Edits to a nanobody designed against an Allobacillus YugN-like protein

The target was a YugN-like family protein from Allobacillus.

Target sequence: MKIENKNFDGTVIHQEPLTHIMEKNGFVLGSQWDYERMTFDYKMNSTLKNVTYYLRVAGEAIEGDVDFKSAVIRLKEPYLGTHYYPHGVEYGEDEEYPQQILDKVDRVVKKLGEDLQKYKENNQ

Starting nanobody, numbered sequentially along the chain: QVQLVESGGGLVQAGGSLRLSCTASGRSIRRAEMAWFRQAPGKEREFLATVSANWTFPYYMDSVKGRFTISRDKGKNTVYLQMDSLKPEDTAVYYCTALYQGPDPKIYWGQGTQVTVSS

Modelled complex:
Amino acid sequence: MKIENKNFDGTVIHQEPLTHIMEKNGFVLGSQWDYERMTFDYKMNSTLKNVTYYLRVAGEAIEGDVDFKSAVIRLKEPYLGTHYYPHGVEYGEDEEYPQQILDKVDRVVKKLGEDLQKYKENNQ
Amino acid sequence: QVQLVESGGGLVQAGGSLRLSCTASGRSIRRAEMAWFRQAPGKEREFLATVSANWTFPYYMDSVKGRFTISRDKGKNTVYLQMDSLKPEDTAVYYCTALYQGPDPKIYWGQGTQVTVSS
Repeated sequence: MKIENKNFDGTVIHQEPLTHIMEKNGFVLGSQWDYERMTFDYKMNSTLKNVTYYLRVAGEAIEGDVDFKSAVIRLKEPYLGTHYYPHGVEYGEDEEYPQQILDKVDRVVKKLGEDLQKYKENNQ
Repeated sequence: QVQLVESGGGLVQAGGSLRLSCTASGRSIRRAEMAWFRQAPGKEREFLATVSANWTFPYYMDSVKGRFTISRDKGKNTVYLQMDSLKPEDTAVYYCTALYQGPDPKIYWGQGTQVTVSS
């Protein structure tokens, strides 16, 4: 499920301040198997057994190298998904999410979007 | 379109201080994320420090935190790197960068200034 917020898709930011902002907002850096990409995940627990929700923010390096912490990252839209342990992650437009999860996603994305905007904003 | 010129490099004894300058022309740095990098001989470029376009969010790598400080002169379109407690390991060419938002974002690099720290 794509989460629309104008402060994400196409935003460019240096890797290190990006990581700081994401971690401050409760996101965890995913695997760095690729020198060109970064993925940050916000995990949300469920009252349902073996079900976990996650909010993902991904980006691609447009310059530099993620492994050497020198990258400039272009962000993509946030994405909400469900992890069904042990069966894996389900993606789709038909996935249903509890209202409590949707409300939390809205709060998290709004706060993170505001932090990104403040970081890149030239004071008017 | 944007030109960055670093200055203030030179030879200094270990424990000493230097202040690097980076002056921009062609565009205001008011709307740029500014950063400093360095490159020692035979090594990859190393990110050191950055500051957001609104100058609210300075970030420093652990190797320089507490020793290096980013600042600016609003009237001169210039960013500074104050370097204190210098070590021989800080010997490198130092570069500043400017990063702007937009539909075709681009990072601009200065030519670099040499810093040599003697033991």

All structures and outcomes described here were predicted by a model, and none was measured in an experiment.

1. The L99N mutant, edited in CDR3, scored far below the starting nanobody, which remained the parent sequence. Binder Leu99 had packed against target Val12, Ile13 and Val72, whereas with asparagine the nanobody could not be placed confidently on the target. A polar amide was probably a poor substitute for leucine on this aliphatic patch.

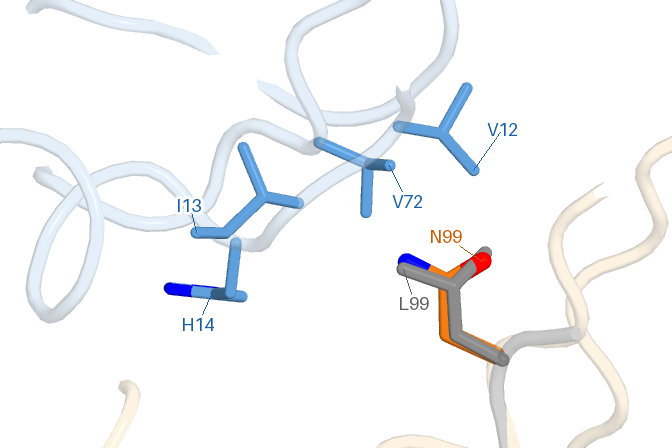
The L99N mutant laid onto the parent's pose, with the old side chain in gray, the new one in orange and target Val12, Ile13, His14 and Val72 in blue. Dashes in these pictures mark polar contacts in a single prediction; some don't hold up in repeat predictions, and the text doesn't count them.

2. The CDR2 edit S52A left predicted affinity about the same and was not kept. Alanine rested against target Tyr119 as serine had, suggesting that the hydroxyl contributed little. Binder Arg30 gained a backbone hydrogen bond to target Asn122, and binder Ile107 reached target Ile62 and Val72, without a net benefit.

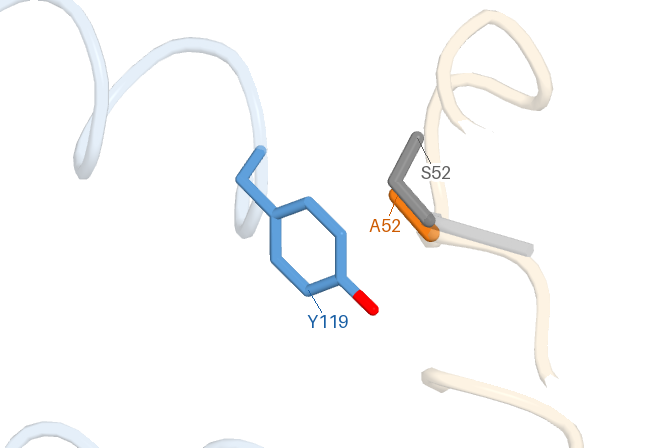
The S52A edit beside target Tyr119.

3. With R31N in CDR1, predicted affinity was higher, and this mutant became the parent sequence. The edit replaced a long, positively charged side chain with a short, neutral amide. Both residues only grazed target Asn122, so the contacts did not explain the gain.

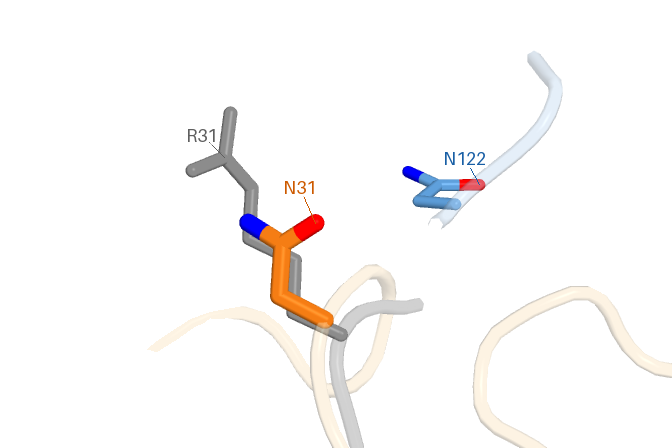
The R31N edit with target Asn122.

4. The Y59T/P105L mutant, edited in CDR2 and CDR3, scored below the parent sequence and was set aside. Binder Tyr59 had hydrogen-bonded to target Glu16 and lain against Glu16, Pro17 and His20; the shorter threonine lost the hydrogen bond and the His20 contact. At binder position 105, leucine met target Ile62 and Arg74 where proline had met Val12, and binder Ile107 gained a contact with target Val72. Losing the reach of tyrosine was a plausible cost, but neither edit was tested alone.

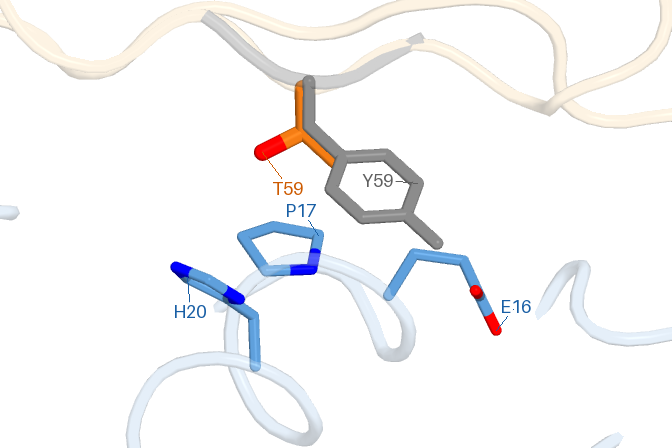
The Y59T edit with target Glu16, Pro17 and His20.

5. A53F, in CDR2, scored about level with the parent sequence and was not carried forward. Binder Ala53 had only brushed the target stretch from Tyr119 to Asn122. Phenylalanine packed against target Val12, Tyr119 and Lys120, with a hydrogen bond between its backbone and that of Tyr119. Binder Asn54 gained packing on target Glu121, while binder Trp109 lost its packing on target Glu63. The site apparently accepted a large ring without profiting from it.

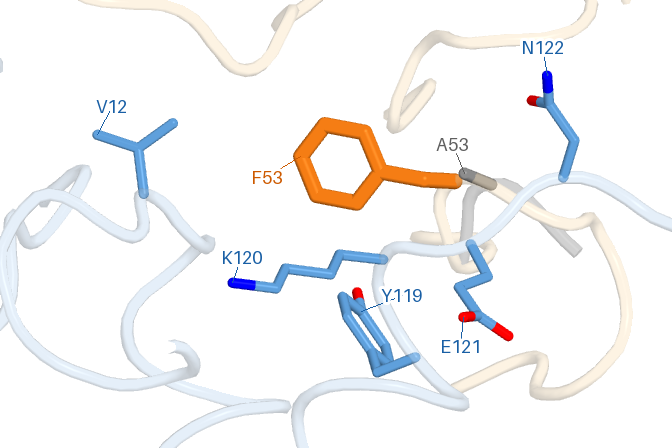
The A53F edit with target Val12, Tyr119, Lys120, Glu121 and Asn122.

6. The CDR3 mutant L99T was expected to be a much weaker binder than the parent sequence and was dropped. Leucine had sat against target Val12, Ile13, His14 and Val72, and threonine yielded no reliable model of the complex. Together with L99N, this suggested that smaller, more polar residues could not supply the hydrophobic surface that the patch required.

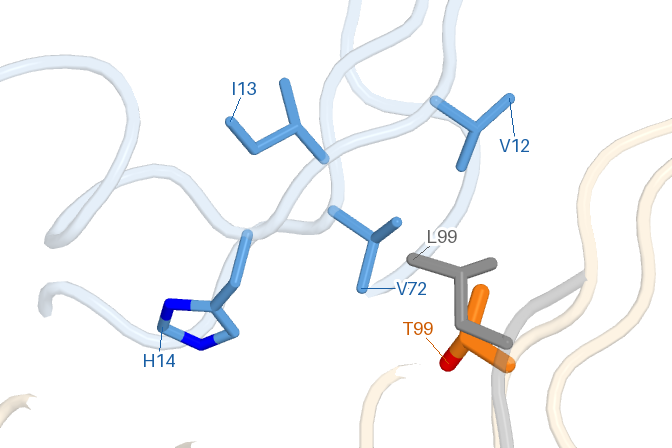
The L99T edit with target Val12, Ile13, His14 and Val72.

7. For A35T/T97H, in CDR1 and CDR3, predicted affinity was far lower, and neither edit was kept. Binder Thr35 retained alanine's packing on target His14 and added a hydrogen bond to it. Binder His97 pressed against the same histidine, which Thr97 had scarcely reached, and hydrogen-bonded to target Glu63. However, binder Glu33 lost its hydrogen bond to the target His14 backbone, and binder Leu99 lost contact with target Ile13. Added bulk may have disturbed these existing interactions, although the effects of the two edits could not be separated.

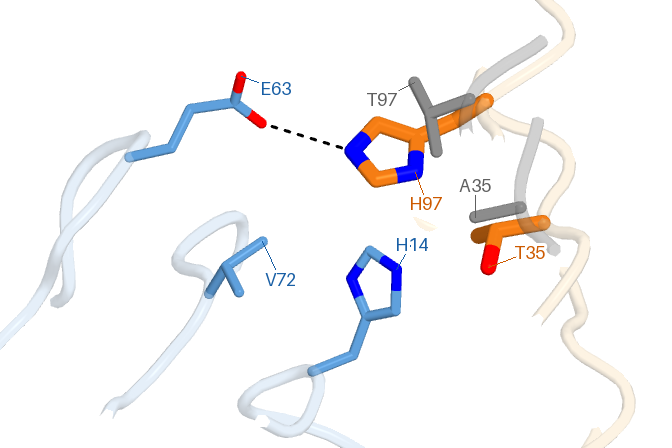
The A35T/T97H edits with target His14, Glu63 and Val72.

8. V51T, in CDR2, made no appreciable difference to predicted affinity, and the parent sequence was retained. Valine and threonine both made only marginal contact with target Tyr119. Their similar branched shapes and limited part in the interface probably explained the tolerance.

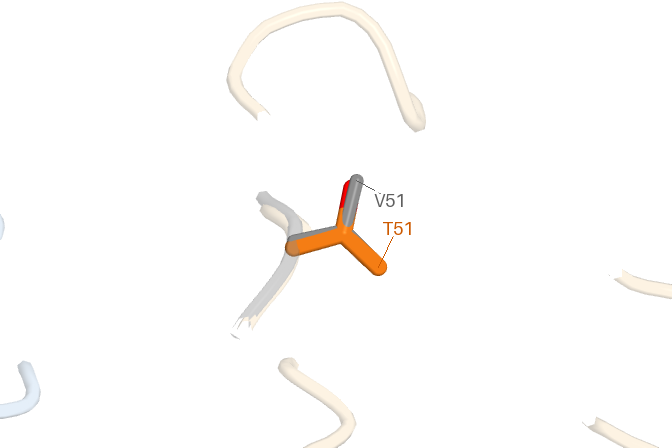
The V51T edit, with no target residue near enough to be drawn.

9. The CDR2 mutant T50N scored far below the parent sequence and was discarded. Binder Thr50 had packed against Pro17 in a target helix, and with asparagine the binding arrangement became uncertain. Threonine offers a methyl group suited to a nonpolar proline ring, and the more polar, differently shaped amide presumably could not reproduce that fit.

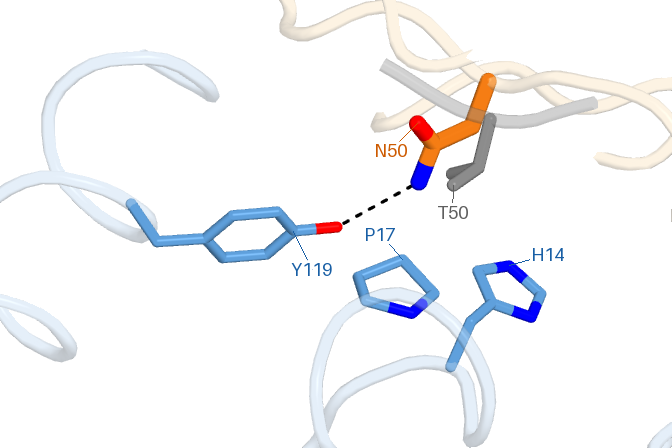
The T50N edit with target His14, Pro17 and Tyr119.

10. Reversing a CDR1 charge with E33R gave a much lower predicted affinity, and the edit was not kept. Binder Glu33 had packed against target His14 and Tyr119, hydrogen-bonding to both side chains and to the His14 backbone. The arginine mutant had no dependable predicted placement. Because the arginine side chain is longer and donates hydrogen bonds where a carboxylate accepts them, it was probably incompatible with this network.

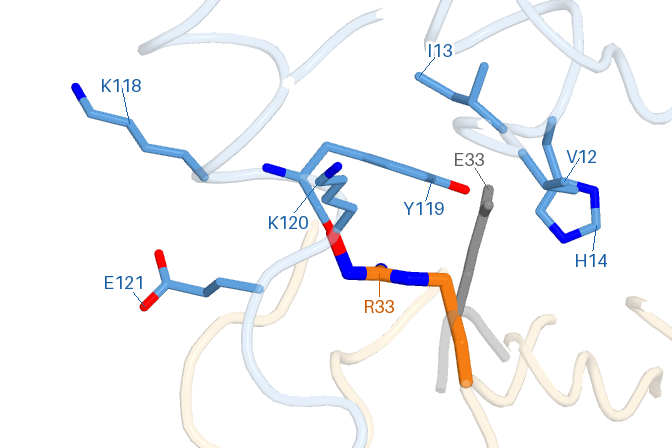
The E33R edit with target Val12 to His14 and Lys118 to Glu121.

11. With A53R in CDR2, the nanobody was expected to be a far weaker binder, so the parent sequence stood. Alanine had lightly touched target Tyr119 to Asn122, and arginine gave no confidently modelled complex. Size alone was an unlikely cause, since phenylalanine had been tolerated. A positive charge near target Lys120 was one possible explanation.

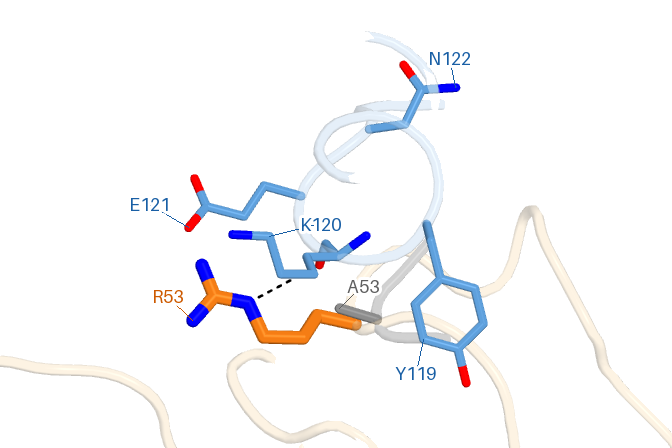
The A53R edit with target Tyr119, Lys120, Glu121 and Asn122.

12. Y100H, in CDR3, scored far below the parent sequence and was not retained. Binder Tyr100 had made only glancing contact with target Val12, yet the mutant could not be positioned reliably. Target contacts did not account for this result; the tyrosine may instead have supported the shape of the loop carrying binder Leu99 and Gln101.

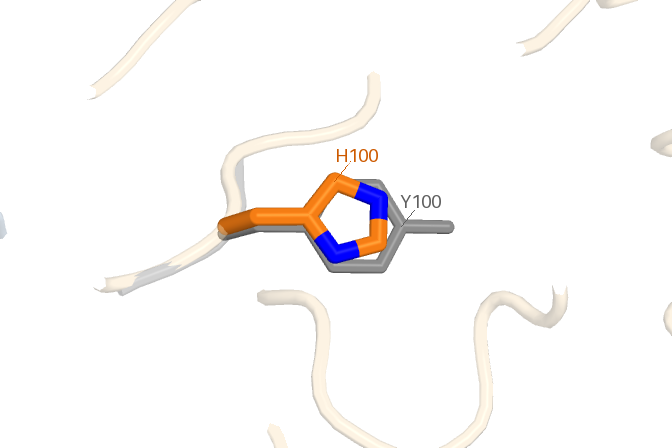
The Y100H edit, with no target residue close enough to appear.

13. The CDR3 mutant I107S scored above the parent sequence and replaced it. Isoleucine had packed against target Glu63, whereas serine hydrogen-bonded to that residue through both its hydroxyl and its backbone. Binder Trp109 gave up its hydrogen bond and packing with Glu63, and binder Lys74 gained a hydrogen bond to target Gln124. A small hydrogen-bond donor probably suited the target carboxylate better than a hydrocarbon side chain did.

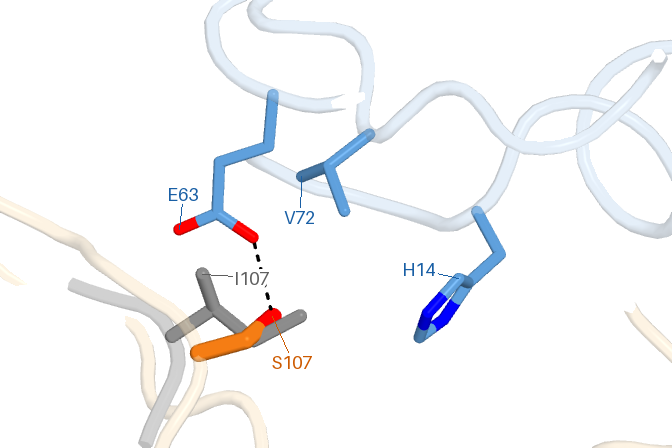
The I107S edit with target His14, Glu63 and Val72.

14. Predicted affinity for the CDR2 mutant S52N/A53P was higher, and both edits joined the parent sequence. Binder Asn52 kept serine's packing on target Tyr119 and added a hydrogen bond to its backbone. Binder Pro53, which has no backbone NH, lost the backbone bond that Ala53 had made to Tyr119 in this parent and packed against target Lys120. Elsewhere, binder Ala35 gained contact with target His14 as binder Phe47 lost it, and the bond from binder Lys74 to target Gln124 disappeared. Asparagine may have taken over the backbone interaction while proline stiffened the loop, but neither edit could be credited alone.

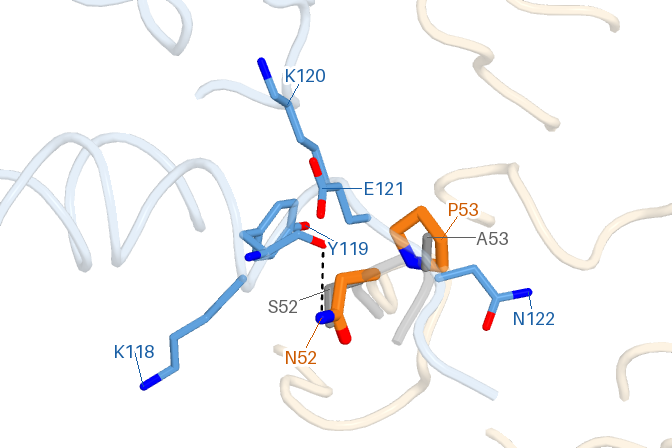
The S52N/A53P edits with target Lys118 to Asn122.

15. Q101T, in CDR3, was expected to give a much weaker binder and was set aside. Binder Gln101 had hydrogen-bonded to the backbone of target Val12 and rested against target Lys120; threonine merely packed on Val12. Binder Pro53 also lost contact with Lys120, binder Asn54 lost its bond to the target Lys118 backbone, and binder Ser107 lost its backbone bond to target Glu63, although binder Tyr59 gained contact with target His20. Threonine appeared too short to bridge the target's strand and helix as glutamine had.

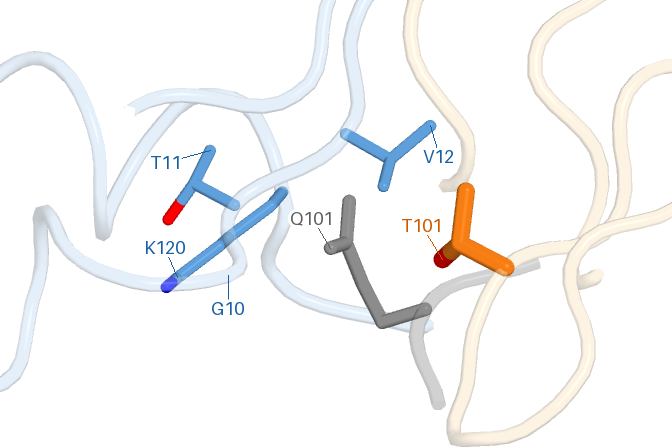
The Q101T edit with target Gly10, Thr11, Val12 and Lys120.

16. The CDR2 edit F57G led to a far lower predicted affinity and was not kept. Binder Phe57 had covered target His20, Ile21 and Tyr119, spanning two helices, whereas glycine made no persistent target contact. Binder Tyr59 picked up contact with His20, but binder Glu33 lost its hydrogen bond to the target His14 side chain. Removing the ring probably uncovered a hydrophobic surface, and glycine may also have loosened the loop.

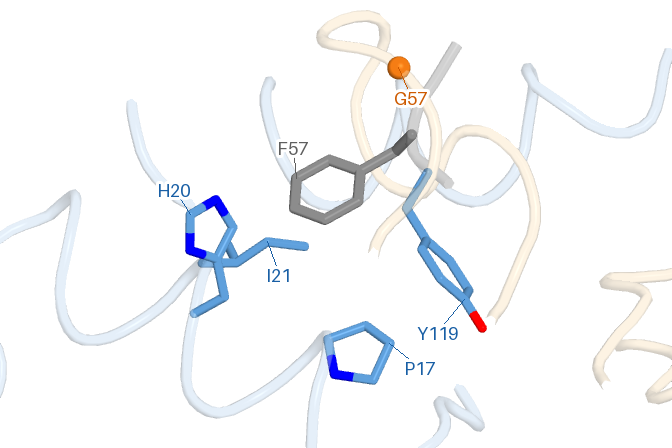
The F57G edit with target Pro17, His20, Ile21 and Tyr119.

17. The CDR2 mutant T50K scored far below the parent sequence, which was retained. In place of threonine's contact with target Pro17, lysine packed on target Tyr119 and hydrogen-bonded to its backbone, and the nanobody shifted on the target. Binder Glu44 gained packing and a salt bridge with target Lys69, and binder Phe47 regained contact with target His14. Binder Glu33, however, lost its packing on His14 and its hydrogen bonds to the His14 backbone and to Tyr119. As with T50N, a longer polar residue seemed ill suited to this site, and the new contacts evidently did not compensate.

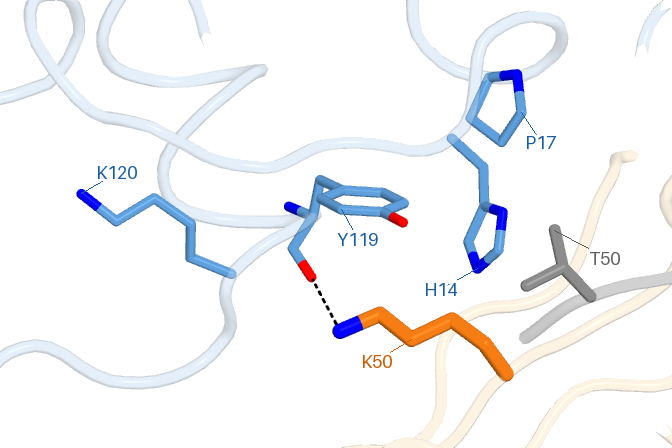
The T50K edit with target His14, Pro17, Tyr119 and Lys120.

The best design overall was mutant 14, which carried R31N/S52N/A53P/I107S. Its predicted affinity was far higher than that of the starting nanobody, and its interface was modelled with confidence.

Final sequence: QVQLVESGGGLVQAGGSLRLSCTASGRSIRNAEMAWFRQAPGKEREFLATVNPNWTFPYYMDSVKGRFTISRDKGKNTVYLQMDSLKPEDTAVYYCTALYQGPDPKSYWGQGTQVTVSS

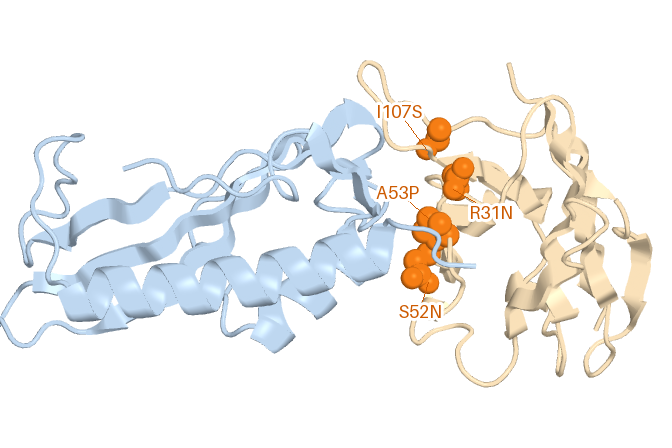
The whole final complex, with the target in pale blue, the binder in pale orange and the side chains that differ from the start as orange spheres.

Taken together, the predictions favored an interface carried by binder positions 33, 50, 57, 99 and 101. They preferred a carboxylate at 33 for target His14 and Tyr119, a compact threonine at 50 against target Pro17, and an aromatic ring at 57 over target His20, Ile21 and Tyr119. In CDR3, they preferred a hydrophobic leucine at 99 on target Val12, Ile13 and Val72, and a long amide at 101 reaching the Val12 backbone and target Lys120. Binder Tyr100 was favored over histidine despite its marginal contact, while support for binder Tyr59 and Pro105 came only from a double mutant.

Around this core, the predictions favored a small hydrogen-bond donor at binder position 107 facing target Glu63, the binder pair Asn52 and Pro53 beside target Tyr119 and Lys120, and asparagine over arginine at binder position 31. They disfavored smaller polar residues at 99, shortening at 57 or 101, longer polar residues at 50, arginine at 33 or 53, and the joint enlargement of 35 and 97 around target His14. New contacts brought no predicted benefit in the mutants where binder Glu33 lost hydrogen bonds.